The target is a tetratricopeptide repeat protein from Streptomycetaceae, possibly a single domain of it.

Target sequence: MEWFEQAREAEQLRDWDTAISLVSARAVCSSADYHAHDVHLWHMDLLVGAGRFAELAELARTDSHARRRLNKALRARGDVAGLRERVEAGDGSALYGLVQLLCETGRIEEAERAVRDLGPENEYAQQTLERFRPSPDGP

Starting binder sequence: MTKTEKEVKKLIKKALKRKKISEEKIIEIFNEAVKALSGIENPDPDPLQNAVEDAIEEVLGISIIID

All structures and binding effects described here were computed, not measured.

## Step 1: K35R

Predicted binding was essentially unchanged by K35R, in the binder's second helix. Lys35 had only grazed the target's Gln127, whereas Arg35 made a backbone hydrogen bond to it. That brought no evident benefit, and the starting sequence remained the working design.

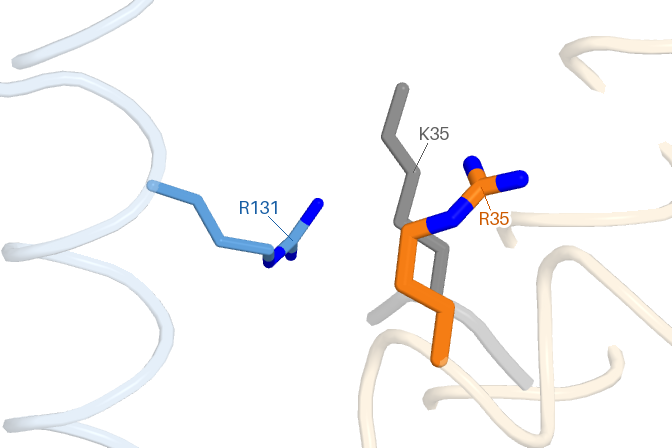
K35R near the target's Arg131, with the old side chain gray, the new one orange and target residues blue. Here and below, any dashes link polar atoms that lie close in one sampled model; a bond that most other predictions lack is treated as absent in the text.

## Step 2: I64L

I64L, in the binder's C-terminal tail, gave a predicted loss. Ile64 had formed a backbone hydrogen bond with the target's Lys72, but the leucine variant could not be placed reliably. Leucine has the same backbone groups, so that bond alone does not explain the loss.

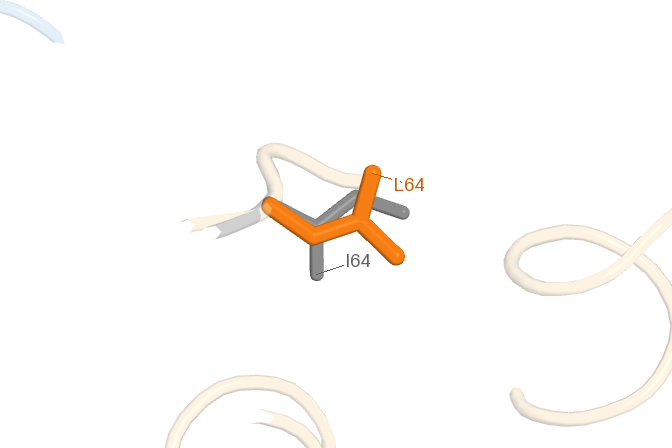
I64L overlaid on the earlier pose, with no target residue close enough to show.

## Step 3: D67H

Predicted binding was much weaker with D67H. The binder's terminal Asp67 had packed against the target's Leu41 and His65, hydrogen-bonded to His65 and formed a salt bridge with Arg69. The variant's position was uncertain, plausibly because histidine lacks the side-chain negative charge that paired with Arg69.

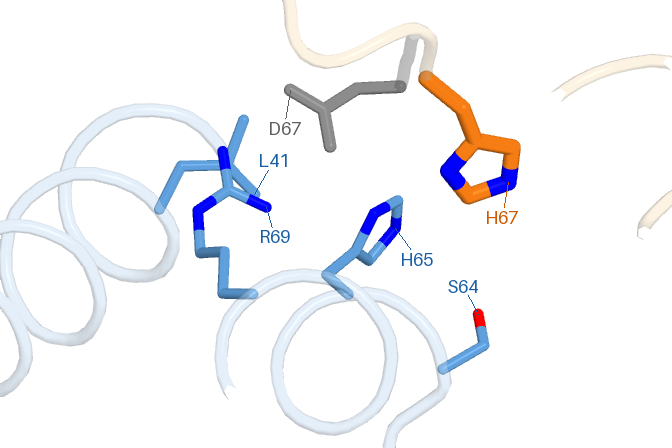
D67H overlaid on the earlier pose, beside the target's Leu41, Ser64, His65 and Arg69.

## Step 4: I64Q

I64Q was predicted to be strongly deleterious. No dependable binding arrangement emerged to compare with Ile64's backbone bond to the target's Lys72. Since leucine had also lost ground, though less, both isoleucine's hydrophobicity and its branched shape may help set the tail's conformation.

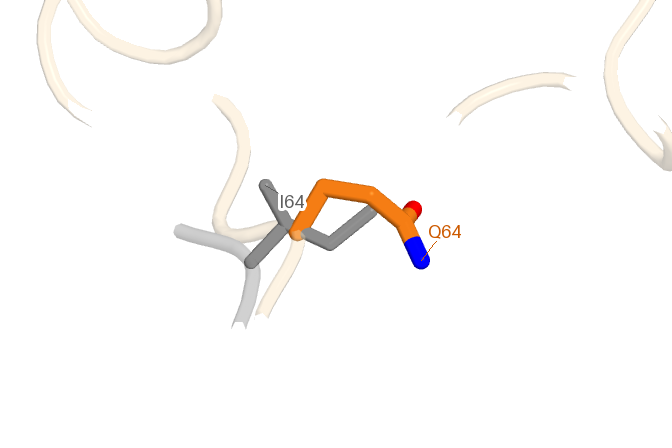
I64Q superimposed on the earlier pose, with no target residue near enough to draw.

## Step 5: I66K

A large predicted loss followed I66K, also in the tail. Ile66 had made only marginal contact with the target's Arg68, yet the variant had no well-defined placement. A positive charge near the target's Arg68 and Arg69 could be unfavorable, although this step did not separate that from the removal of isoleucine.

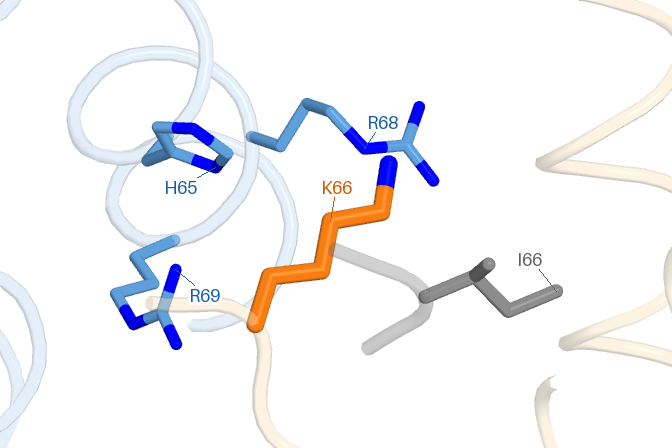
I66K overlaid on the earlier pose, near the target's His65, Arg68 and Arg69.

## Step 6: E53Q

E53Q, in the binder's third helix, reduced predicted binding. Glu53 had formed salt bridges with the target's Arg68 and Lys72; Gln53 merely packed against Arg68, and the binder sat differently. The two side chains are similar in size, so the missing charge was the likely cause.

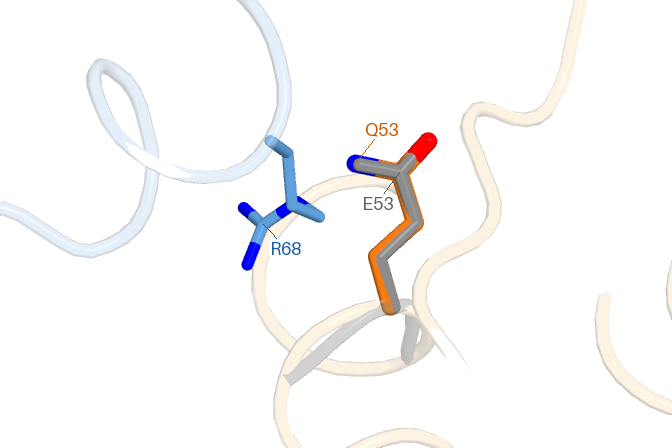
E53Q beside the target's Arg68, with the earlier binder overlaid on the new pose.

## Step 7: E57V

Predicted binding was weaker after E57V, one turn along that helix. Glu57 had brushed the target's Lys72, while Val57 made no consistent contact. The binder's Asp46 gained a hydrogen bond to the target's Ser93, but its Ile40 lost contact with Glu123 and its Asn50 with Tyr124. Removing an acid near a basic surface, or introducing a poor helix former, may have shifted the fit.

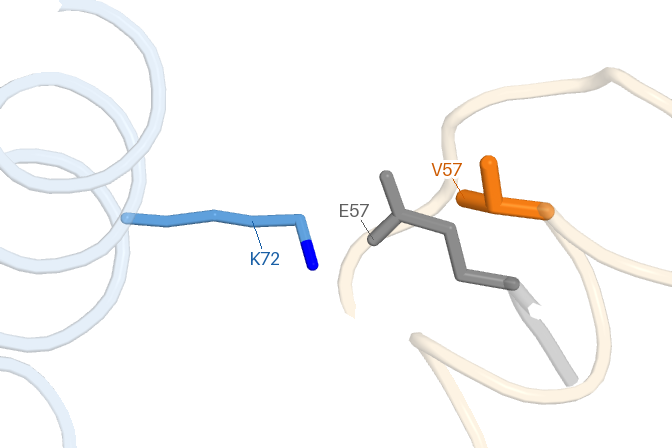
E57V beside the target's Lys72.

## Step 8: I66V

I66V produced a large predicted loss and left the binder's placement in doubt. Ile66's faint contact with the target's Arg68 does not explain this. Valine adds no charge, so the losses with both lysine and valine suggest a need for isoleucine itself, perhaps to position the tail.

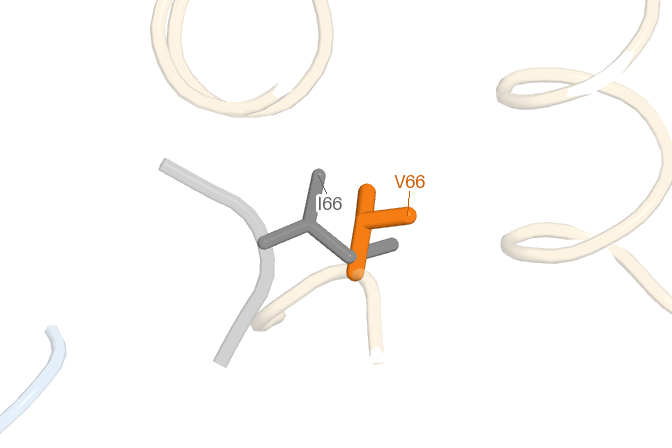
I66V, with no target residue close enough to show.

## Step 9: D44T

Predicted binding was sharply reduced by D44T, in the loop before the binder's third helix. Asp44 had no consistent target contact, and the variant could not be positioned with confidence. The contacts offer no explanation; aspartate may shape the loop or complement the target's nearby positive charge.

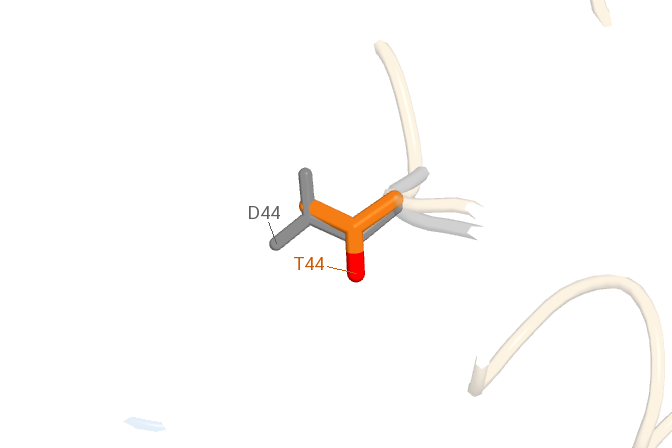
D44T overlaid on the earlier pose, with no target residue within drawing range.

## Step 10: Q49K

Q49K, in the third helix, was predicted to be deleterious. Gln49 had packed against the target's Arg68 and hydrogen-bonded to it, whereas the variant lacked a reliable placement. Lysine cannot accept a hydrogen bond from arginine and would probably repel it.

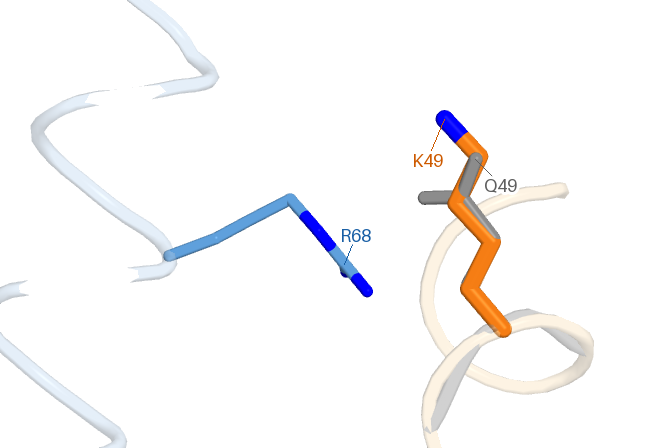
Q49K superimposed on the earlier pose, next to the target's Arg68.

## Step 11: L37K

Predicted binding became far weaker with L37K, at the end of the binder's second helix. Leu37 had rested against the target's Tyr124, and no convincing arrangement was found with lysine. A charged side chain likely suited this hydrophobic contact poorly. The working design was still the starting sequence.

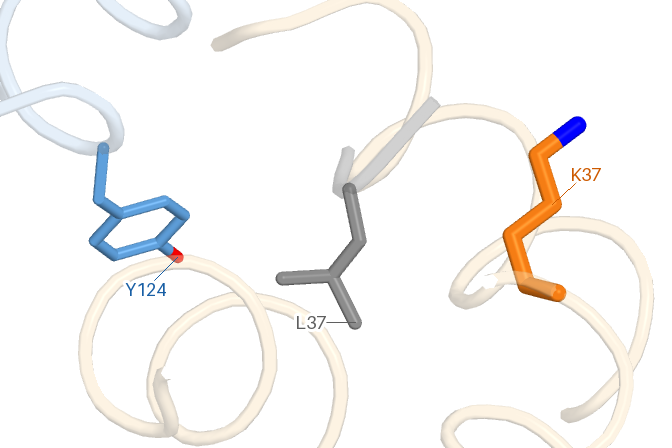
L37K overlaid on the earlier pose, next to the target's Tyr124.

## Step 12: D54M

D54M, in the third helix, gave a predicted gain and was carried forward. Asp54 had formed a salt bridge with the target's Arg75; Met54 instead packed against Arg75 and Gln100. The binder's Ala36 and Ser38 gained backbone hydrogen bonds to the target's Gln127, while its Asp46 picked up packing with Ser93 and lost a salt bridge to Arg68. Methionine's long, flexible side chain apparently offered more through packing than aspartate had through charge.

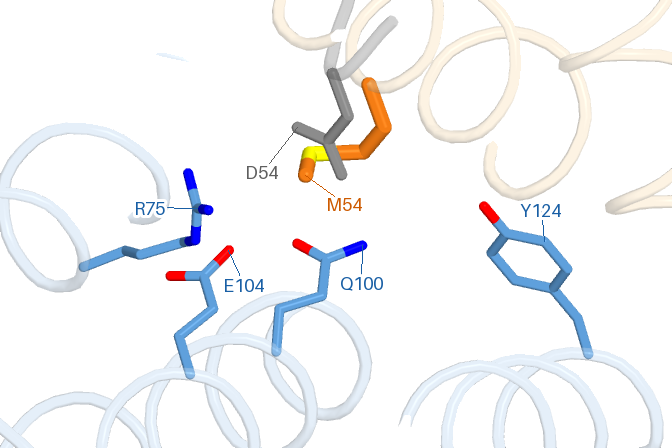
D54M among the target's Arg75, Gln100, Glu104 and Tyr124.

## Step 13: D46E

A large predicted loss came with D46E, near the start of the third helix. Asp46 had paired with the target's Arg67 and packed against Ser93, while the variant's placement was uncertain. Because the charge was preserved, the extra methylene probably spoiled the local fit or the start of the helix.

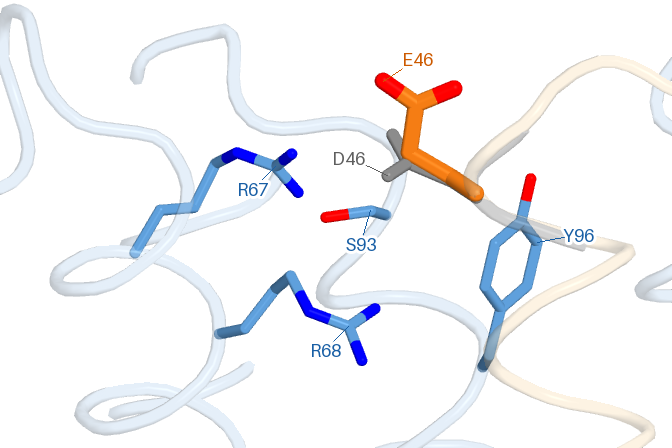
D46E overlaid on the earlier pose, among the target's Arg67, Arg68, Ser93 and Tyr96.

## Step 14: N50F

Predicted binding was improved by N50F, which joined D54M in the working design. In the third helix, Asn50 had packed against the target's Tyr96 and Tyr124 and hydrogen-bonded to Tyr124. Phe50 gave up that bond but reached Gly97 and Gln100 as well as both tyrosines, its ring seemingly filling the space beside the small glycine. The gain came although the binder's Ala36 and Ile40 lost contacts with the target's Gln127, and its Ala51 lost a backbone hydrogen bond to Tyr124.

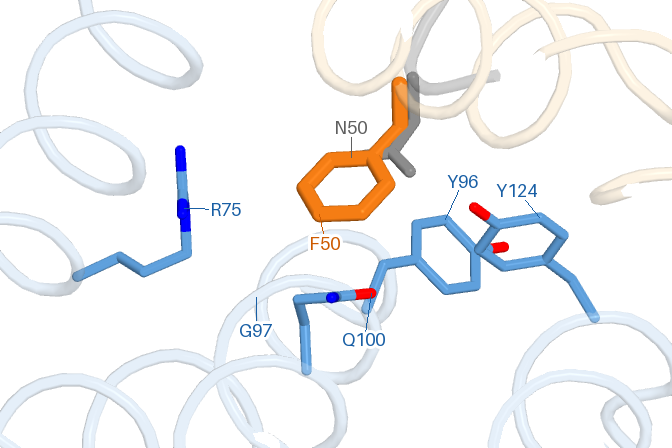
N50F among the target's Arg75, Tyr96, Gly97, Gln100 and Tyr124.

## Step 15: F50Q

F50Q was predicted to be strongly deleterious, so phenylalanine stayed. Gln50 kept the packing against the target's Tyr96 but not against Gly97, Gln100 or Tyr124. The binder's Gln49 and Ile66 lost hydrogen bonds to the target's Arg68, and its Ala51 lost packing with Tyr124. A new backbone bond from the binder's Asp44 to Tyr124 and a restored salt bridge from its Asp46 to Arg68 did not compensate. With both asparagine and glutamine trailing phenylalanine, this site appeared to prefer a large nonpolar ring to an amide.

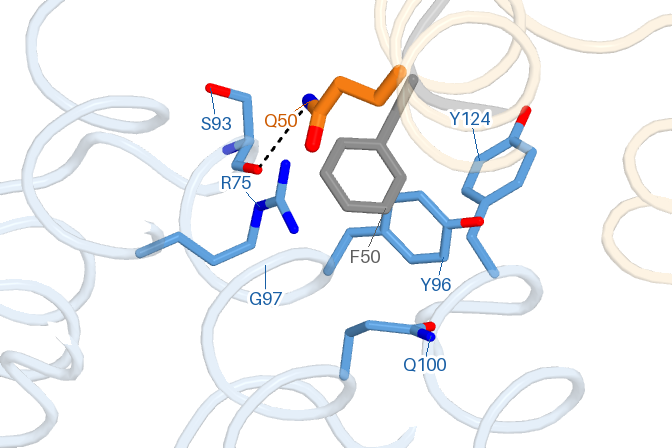
F50Q among the target's Arg75, Ser93, Tyr96, Gly97, Gln100 and Tyr124.

## Step 16: P47A

Predicted binding was stronger with P47A, early in the third helix, and the replacement was kept. Like Pro47, Ala47 packed against the target's Tyr96 and Tyr124. The differences lay nearby: the binder's Asp44 gained a hydrogen bond to Tyr96, its Asp46 packed against the same tyrosine, and its Ile40 regained contact with Gln127. Removing proline's rigid ring may have let the helix and preceding loop settle closer to the target.

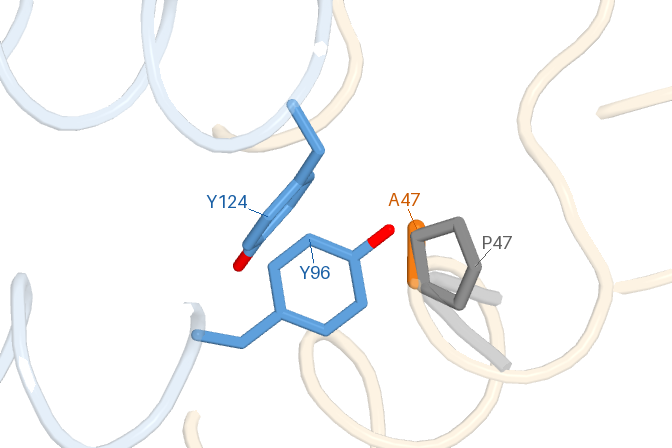
P47A beside the target's Tyr96 and Tyr124.

## The final design

The best design combined P47A, N50F and D54M. Its interface was modelled with confidence, and its predicted binding was far stronger than that of the starting binder.

Final binder sequence: MTKTEKEVKKLIKKALKRKKISEEKIIEIFNEAVKALSGIENPDPDALQFAVEMAIEEVLGISIIID

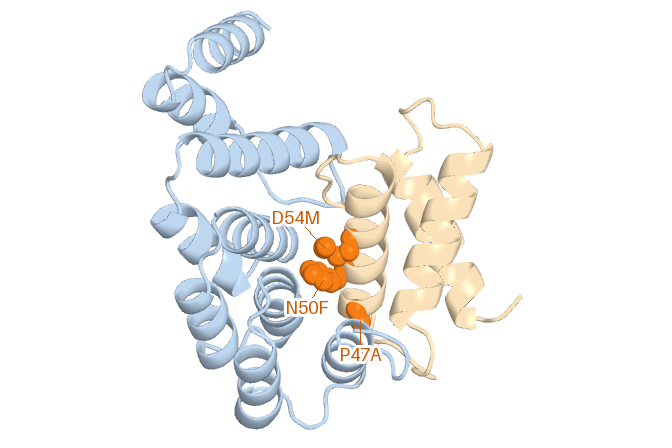
The final complex, with the target pale blue, the binder pale orange and the replaced side chains shown as orange spheres.

## What the target wants

The predictions favor nonpolar packing around the target's Tyr96, Gly97, Gln100 and Tyr124. On the binder, that means phenylalanine at 50, methionine at 54, a small alanine at 47 and leucine at 37, with Ile40 and Ala51 adding contact. Amides at 50 and lysine at 37 are best avoided.

Along the target's basic stretch from Arg67 to Arg75, the predictions mostly favor acidic or hydrogen-bond-accepting partners, with position 54 the exception. In the final model, the binder's Asp46 paired with Arg67, its Glu57 with Lys72 and Arg75, and its Asp67 with Arg69, while its Gln49 lay against Arg68. The binder's Glu53 also looks worth keeping, although its salt bridges were not evident in that model. Lengthening Asp46, removing these acids or putting lysine at 49 was disfavored.

Finally, the predictions favor preserving the binder's Asp44 and its tail, where Ile64 and Ile65 met the target's Lys72. Even conservative replacements of the binder's Ile64 and Ile66 weakened predicted binding, so sparse contact with the target should not be taken as freedom to change a residue.